A binder for this site on the ASCH domain-containing protein from a Gammaproteobacteria bacterium faces a mixed chemical surface. Helices and loops present greasy side chains among acidic and basic ones, so the binder must cover hydrocarbon without stripping water from charges that have no partner. Our candidate is a 92-residue helical minibinder. All structures and binding effects described here come from computational prediction, with none measured at the bench.

Target sequence: MNIEKFLQKASEAGVPPMSGGRLVARRLGSTHEMCDLLLGLVISEQKTCTYSLVELLEEEGGLLEPGDRIVFLGADRRPRCVVELDDCEQLAFDEVNERHTAGEGPAAREVRVWRKIHAAYWGKWLKSRGQEFHEQVPVMWQSFRLLYPRPDSPKEA

Starting binder sequence: NEYEEAEELVNRYLNPETRELFQELLETLESGSKKDLEEALKALREIVEESDEDIELIVFVLYLFAQILVSDNREEVIREMVRVLKRFVEEQ

This is the structural model for those sequences.
């Protein structure tokens, strides 16, 4: 299913139209296996935030703001869910705290675990670009809510 | 079965600390209670903090165990674990 048809189904399911802001499509995770796991956490509302390097967001068309929407893509690049940003905060990597990691879900909600995972992940990405990871690298924390598939709809079934 | 396949792959893994960890995780996945899985997830978080070697594999398994607590589908989890272990074993 392409993004246009996916968004049409979301609208038919009651997702309100945007009143402004950007709609972007993003892949979640770096591998097929991580992508499926992370999407499962988003769709189950166990993961309510995501993080990006500011440099990466700037390469992908700029920073996002509250009210913007993301269509998360699976590893096959097909749309899997739509979220709307509630809050966005740019901070240094070492400024990430429990408020930010609370939305990461059961795997990485603890700050020390979150730091290790993301330092390893972004360190690999930066190294591939001839750069070094450091504790002051700018990151963007983005909290969101799930719009589609519609959250908490079991009463219809 | 897939637990046997996963065990064979784990036993071939060269890093002894990673091998021992995953042998314990497989036992927990195969026969552990939900409380045992929660304790394994807590242990995995602590191990991630201290690990540099095999961190990518350990993180994948951490997220996989977290998914069990959400979906309660151990058969899908073990199948995905086998798929990823094949890649990591071959890359050694």
């Amino acid at each position: 299913m392409n993004i246009e048809k996916f968004l049409q189904k979301a609208s038919e399911a009651g997702v309100p139209p945007m009143s402004g802001g950007r709609l972007v499509a993003r892949r979640l995770g770096s591998t097929h296996e991580m992508c499926d796991l992370l999407l499962g956490l988003v769709i189950s509302e166990q993961k309510t935030c995501t993080y990006s390097l500011v440099e990466l967001l700037e390469e992908e068309g700029g920073l996002l703001e509250p009210g913007d929407r993301i269509v998360f893509l699976g590893a096959d690049r097909r749309p899997r869910c739509v979220v709307e940003l509630d809050d966005c905060e740019q901070l240094a990597f070492d400024e990430v705290n429990e408020r930010h990691t609370a939305g990461e879900g059961p795997a990485a909600r603890e700050v020390r675990v979150w730091r290790k995972i993301h330092a390893a992940y972004w360190g690999k990405w930066l190294k591939s670009r001839g750069q070094e990871f450091h504790e002051q690298v700018p990151v963007m924390w983005q909290s969101f809510r799930l719009l589609y598939p519609r959250p908490d709809s079991p009463k219809e079934a | 079965n897939e637990y046997e396949e996963a065990e064979e792959l784990v036993n071939r893994y060269l890093n002894p600390e990673t091998r021992e960890l995953f042998q314990e995780l497989l036992e927990t996945l195969e026969s552990g209670s939900k409380k045992d899985l929660e304790e394994a997830l807590k242990a995995l978080r602590e191990i991630v903090e201290e690990s540099d070697e095999d961190i990518e594999l350990i993180v994948f398994v951490l997220y996989l165990f977290a998914q069990i607590l959400v979906s309660d589908n151990r058969e899908e989890v073990i199948r995905e674990m086998v798929r990823v272990l094949k890649r990591f074993v071959e890359e050694q």

In the starting model, binder helix 4 lies across target M34, L37, L38 and L41 and reaches the target loop bearing P106 and A107. Binder helix 3 and the following loop meet the target between P106 and K116, while helix 5 faces target E33. Each mutant is made from the best design so far, called the parent sequence, and is judged against it.

For the E80L mutant, we'd expect stronger binding than for the starting sequence. The glutamate on binder helix 5 has no lasting partner on the target, whereas leucine settles against target L37. The gain plausibly comes from covering more hydrophobic surface, and perhaps from removing a negative charge near target E33 and D36. E80L becomes part of the parent sequence.

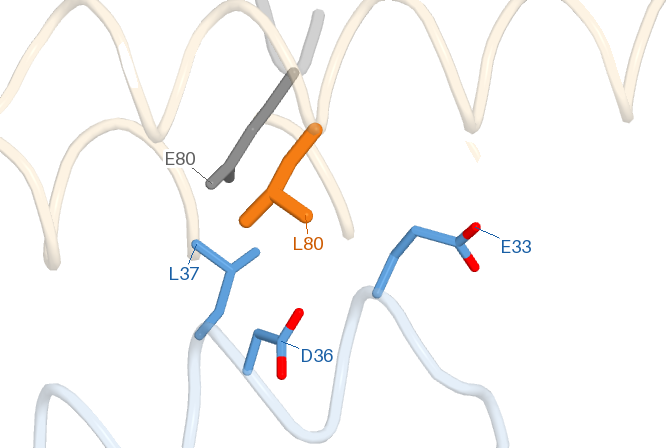
E80L is shown with target E33, D36 and L37, with the old side chain in gray, the new one in orange and target residues in blue. Throughout, dashed lines are the polar contacts of just the one model drawn; the description keeps to bonds found in a majority of the models.

The F60I form is predicted to perform better against the target than the parent sequence. Phenylalanine on binder helix 4 touches target E33, M34 and L37, while the smaller, branched isoleucine rests only on M34. Lost contacts do not by themselves explain an improvement, but the ring may have been too bulky for the helix to seat comfortably. The parent sequence now carries F60I+E80L.

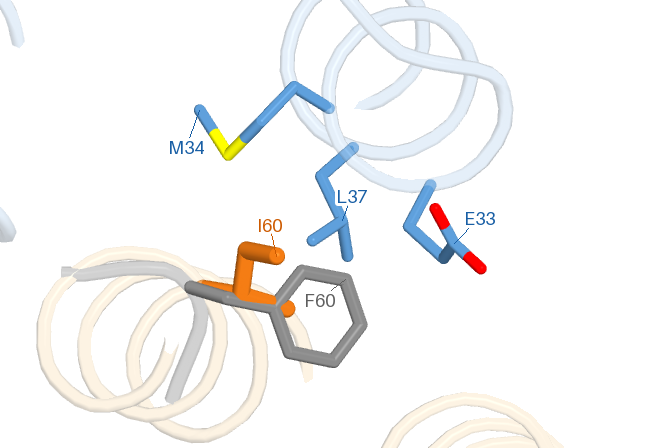
F60I is shown beside target E33, M34 and L37.

With E56Y present, the binder's hold on the target is expected to loosen. Glutamate at the start of binder helix 4 forms a salt bridge with target K124. Tyrosine instead lies against target A120 and K124 and hydrogen-bonds to the A120 backbone. Elsewhere, binder Q67 reaches target G40 and binder R83 pairs with target D36. These additions apparently fail to repay the lost charge pair, so E56 stays.

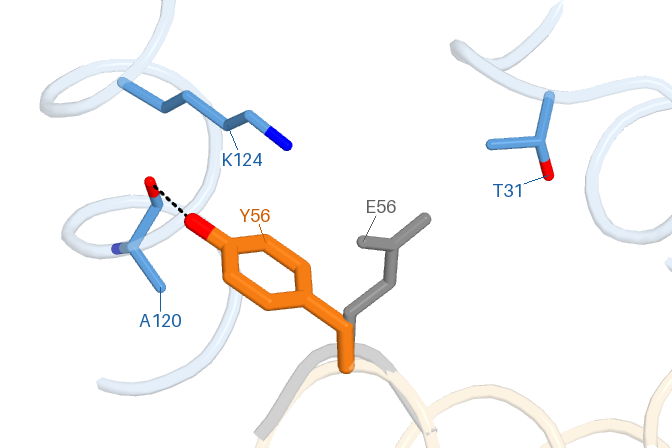
E56Y is shown with target T31, A120 and K124.

In the model, L64Y+A66F greatly reduces target engagement. In the parent sequence, these helix 4 positions meet target L37 and the target P106/A107 loop, respectively. With both enlarged to aromatics, the binder cannot be placed reliably. Crowding is a reasonable guess, although this mutant cannot tell us which substitution is responsible. Neither is kept.

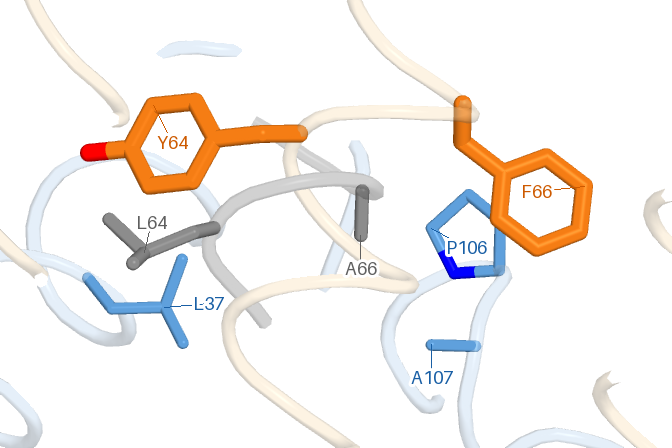
L64Y+A66F is shown with target L37, P106 and A107.

Relative to the parent sequence, R87N seems to disfavor complex formation in the prediction. Arginine on binder helix 5 makes a salt bridge with target E33. The shorter, neutral asparagine still hydrogen-bonds to that glutamate, which suggests that a polar contact alone cannot replace the attraction between opposite charges. R87 is retained.

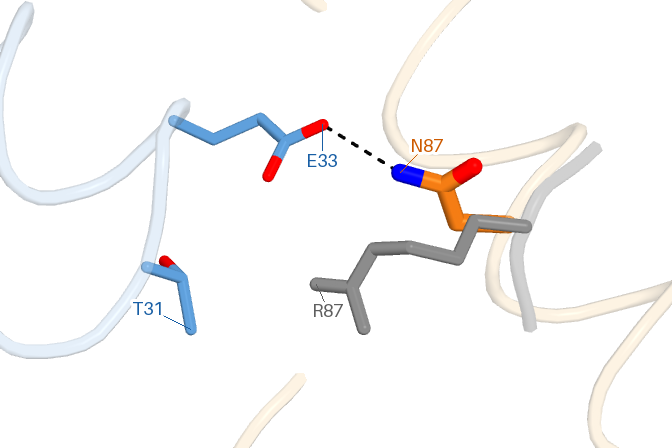
R87N is shown near target T31 and E33.

R45Y is predicted to be roughly neutral for binding. Arginine on binder helix 3 hydrogen-bonds to the target P106 backbone, pairs with target E110 and leans on target V113. Tyrosine preserves the hydrogen bond and the V113 contact, and lies against E110 without a salt bridge. Meanwhile, binder R83 gains a bridge to target D36 and binder D52 loses its bridge to target K116. Reach and hydrogen bonding may therefore matter more here than positive charge. With no clear gain, the parent sequence stands.

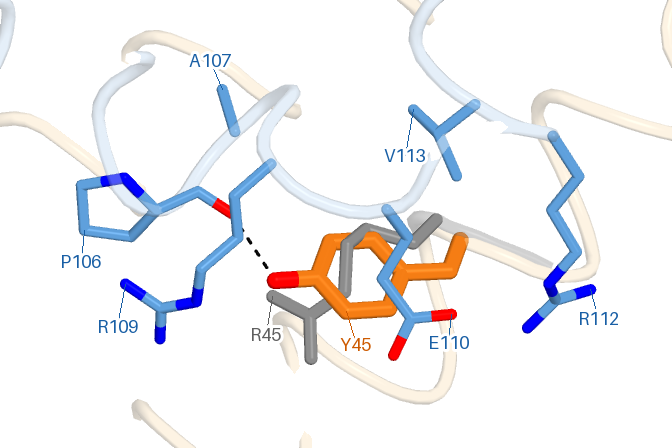
R45Y is shown with target P106, A107, R109, E110, R112 and V113.

For L41F+R45A, we'd expect much weaker binding than for the parent sequence. Binder L41 and R45, about a turn apart on helix 3, both normally contact target P106. The mutant enlarges one and cuts the other to a methyl group that cannot hydrogen-bond, and no trustworthy arrangement of the complex emerges. Either change could be at fault, and both are dropped.

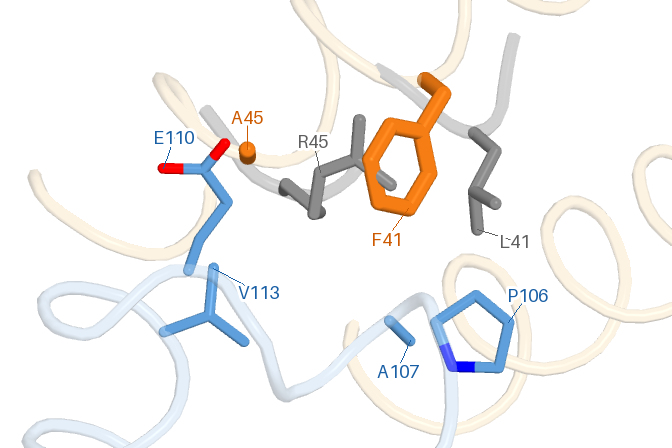
L41F+R45A is shown with target P106, A107, E110 and V113.

The L62K form performs far worse than the parent sequence in the calculation. Leucine on binder helix 4 sits against the methyl group of target A107, but with lysine the binding geometry becomes uncertain. Burying a charge costs favorable interactions with water, and this nonpolar contact probably offers nothing in return. L62 remains.

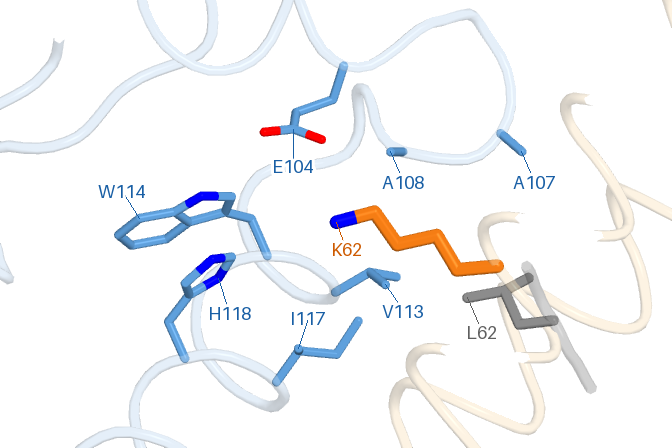
L62K is shown among target E104, A107, A108, V113, W114, I117 and H118.

Once A66M is introduced, the binder's predicted hold loosens sharply. The original alanine fits against target P106 and A107, whereas the methionine mutant has no dependable docked position. Both side chains are hydrophobic, so size is the likelier problem: helix 4 seems to approach this loop too closely for a long side chain. That would also fit the earlier mutant containing A66F. Alanine is kept.

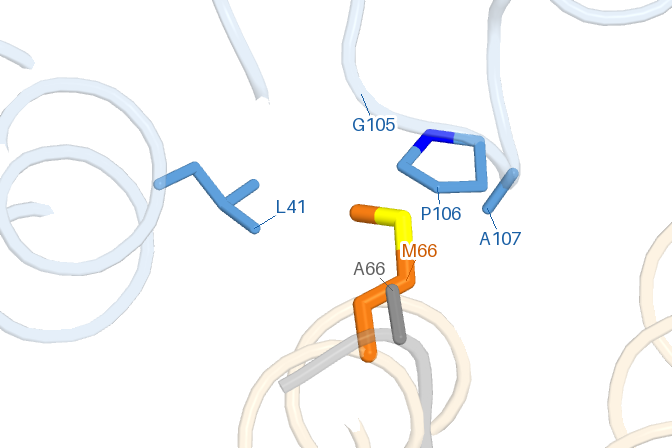
A66M is shown with target L41, G105, P106 and A107.

The computed effect of R45D is a large drop in target engagement. Arginine's contacts with target P106, E110 and V113 give way to a complex too uncertain to interpret. Aspartate is short, cannot donate the same hydrogen bond and would bring a negative charge toward target E110. Those differences could explain why it is rejected where tyrosine is tolerated.

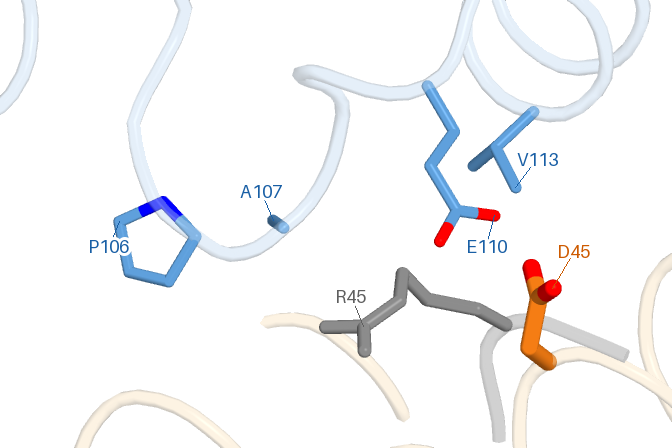
R45D is shown with target P106, A107, E110 and V113, with the mutant superimposed on the parent's pose.

R87F appears, in the model, to make complex formation less favorable. Binder R87's salt bridge to target E33 disappears, and phenylalanine finds no persistent contact in its place. Binder R83 picks up a bridge to target D36, apparently without making up the difference. As with asparagine, the missing charge is the simplest explanation, and the parent sequence is unchanged.

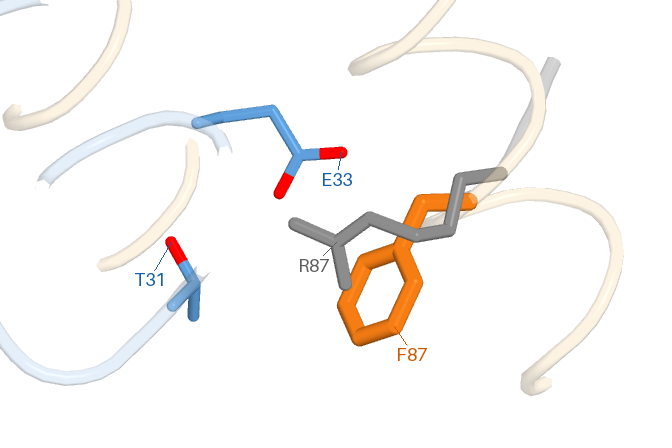
R87F is shown beside target T31 and E33.

V84N is predicted to be detrimental to binding. Valine on binder helix 5 rests against target E33, while asparagine only grazes it. Binder R87 now presses against that glutamate, but binder E91 also comes near its like charge, and binder R45 loses its bridge to target E110. A glutamate has a hydrocarbon stem as well as a charged tip, which may be why valine suits this spot. V84 stays.

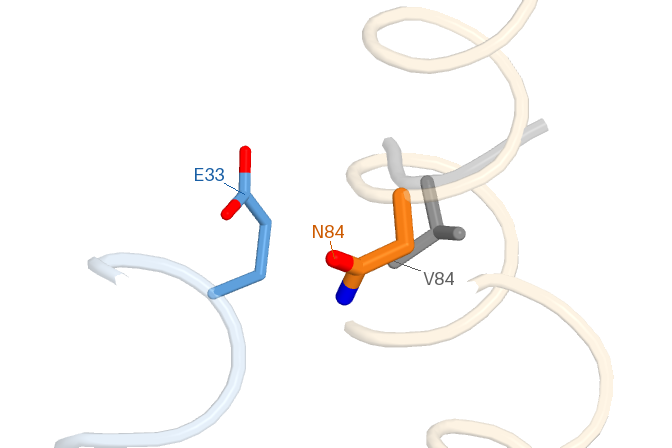
V84N is shown with target E33.

For R45K+L62P, we'd expect binding to be far weaker than the parent's. Binder R45 and L62 normally engage the target loop at P106 and A107, and the mutant yields no reliable contacts to compare. Lysine keeps the charge but changes the hydrogen-bonding geometry, while proline lacks a backbone NH and could distort helix 4. Their effects cannot be separated, and neither is carried forward.

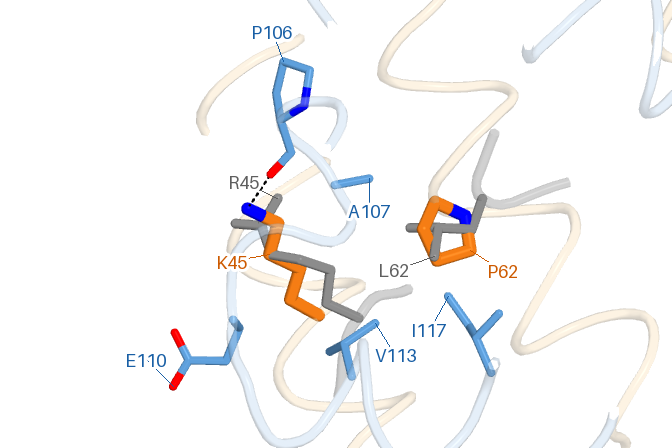
R45K+L62P is shown with target P106, A107, E110, V113 and I117.

Against the target, the L62Y form is modelled as performing much worse than the parent sequence. Tyrosine keeps leucine's contact with target A107, hydrogen-bonds to its backbone and reaches target V113. Binder R45 and Y63 gain packing against target E110 and I117, respectively. However, R45 loses its hydrogen bond to target P106, and binder Q67 leaves target L37. The larger ring may shift the surrounding interface, so that new contacts come at the expense of better ones. Leucine stays.

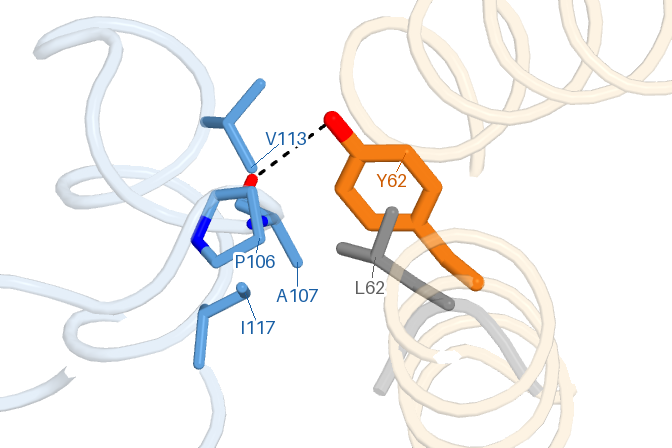
L62Y is shown with target P106, A107, V113 and I117.

With R83L+R87M in place, the binder's grip is expected to slacken greatly. In the parent sequence, binder R83 only brushes target D36, while R87 pairs with target E33. The mutant cannot be docked with confidence. Removing both positive charges probably leaves helix 5 poorly matched to this acidic patch, though the share due to each is unknown. Both arginines remain.

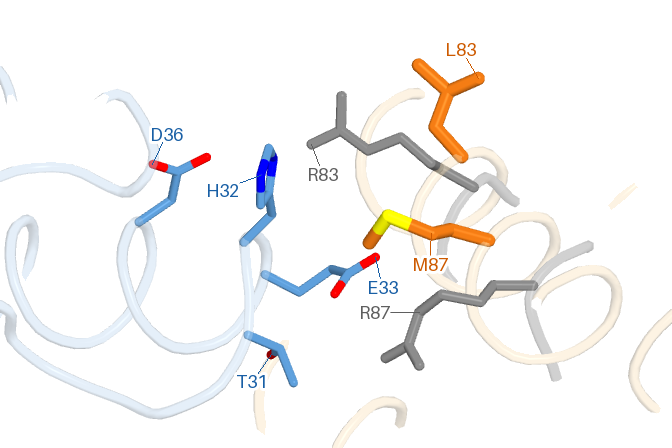
R83L+R87M is shown with target T31, H32, E33 and D36, with the mutant superimposed on the parent's pose.

L64W reduces predicted target engagement. Tryptophan contacts target L37 just as leucine does, so its extra bulk finds no new partner, and binder R45 loses its salt bridge to target E110. The local contacts explain little, but a large ring could nudge helix 4 out of its preferred position. The substitution is not adopted.

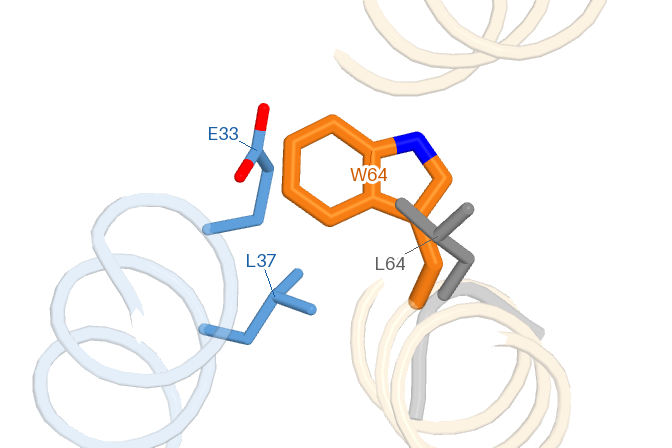
L64W is shown beside target E33 and L37.

Compared with the parent sequence, R87Q is computed to disfavor complex formation. Glutamine makes only marginal contact with target E33, where arginine forms a salt bridge. It is longer than asparagine but equally uncharged, which strengthens the inference that binder position 87 benefits from a positive charge. R87 is again retained.

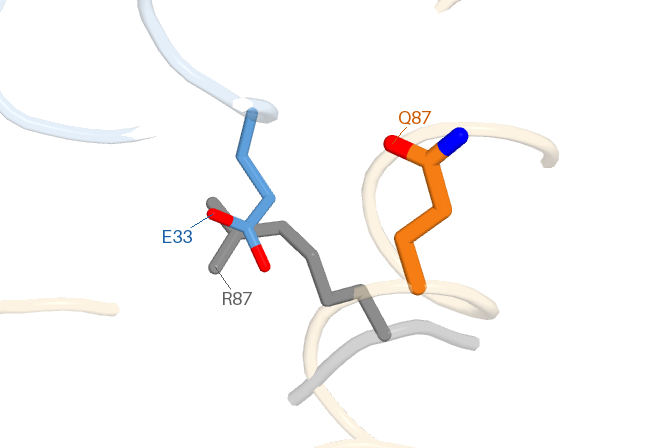
R87Q is shown with target E33, with the parent binder superimposed on the mutant's pose.

L64A+Q67N is likely, by prediction, to benefit binding. On binder helix 4, alanine gives up most of leucine's contact with target L37. Asparagine keeps glutamine's contact with that residue, hydrogen-bonds to its backbone and also meets target L41. Binder V70 and L80 gain contacts with target P106 and E33, respectively, and binder R83 bridges to target D36. Shorter side chains may let the surfaces settle closer, although neither substitution can be credited alone. Both join the parent sequence.

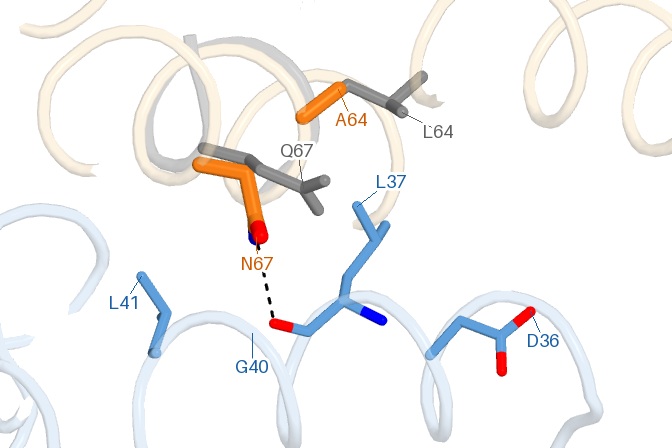
L64A+Q67N is shown with target D36, L37, G40 and L41.

The best design overall is F60I+L64A+Q67N+E80L. It is predicted to bind far better than the starting sequence, and its interface is modelled with confidence.

Final binder sequence: NEYEEAEELVNRYLNPETRELFQELLETLESGSKKDLEEALKALREIVEESDEDIELIVIVLYAFANILVSDNREEVIRLMVRVLKRFVEEQ

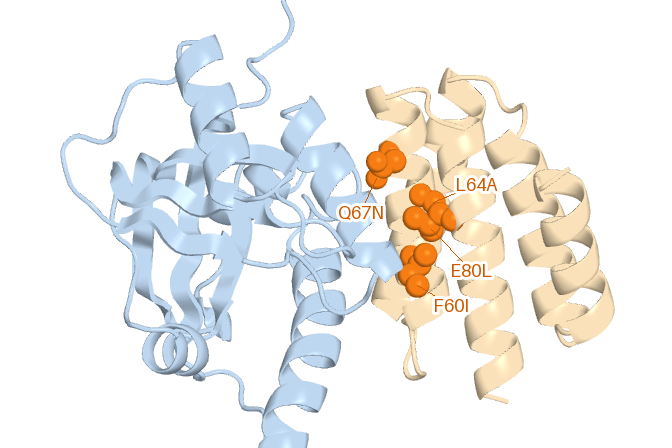
The whole final complex is shown with the target in pale blue, the binder in pale orange and the side chains that differ from the start as orange spheres.

For this target, the predictions favor a closely fitted, mostly nonpolar face on binder helix 4. Binder I60 meets target M34, while L62 and a small A66 meet target A107. Binder Y63, never varied, spans target M34, L37, L38, L41 and A107. The compact binder pair A64 and N67 suits the surface around target L37, with asparagine supplying a hydrogen bond to the target backbone.

Around that center, the models favor hydrophobic L80 and V84 on binder helix 5, with positive R87 and R83 facing target E33 and D36. Binder position 45 seems to need a long hydrogen-bond donor for the target P106 backbone, and glutamate is preferred to tyrosine at binder position 56. The predictions argue against extra bulk at binder positions 62, 64 and 66, lysine at 62, aspartate at 45, asparagine at 84 and loss of the positive charge at 87.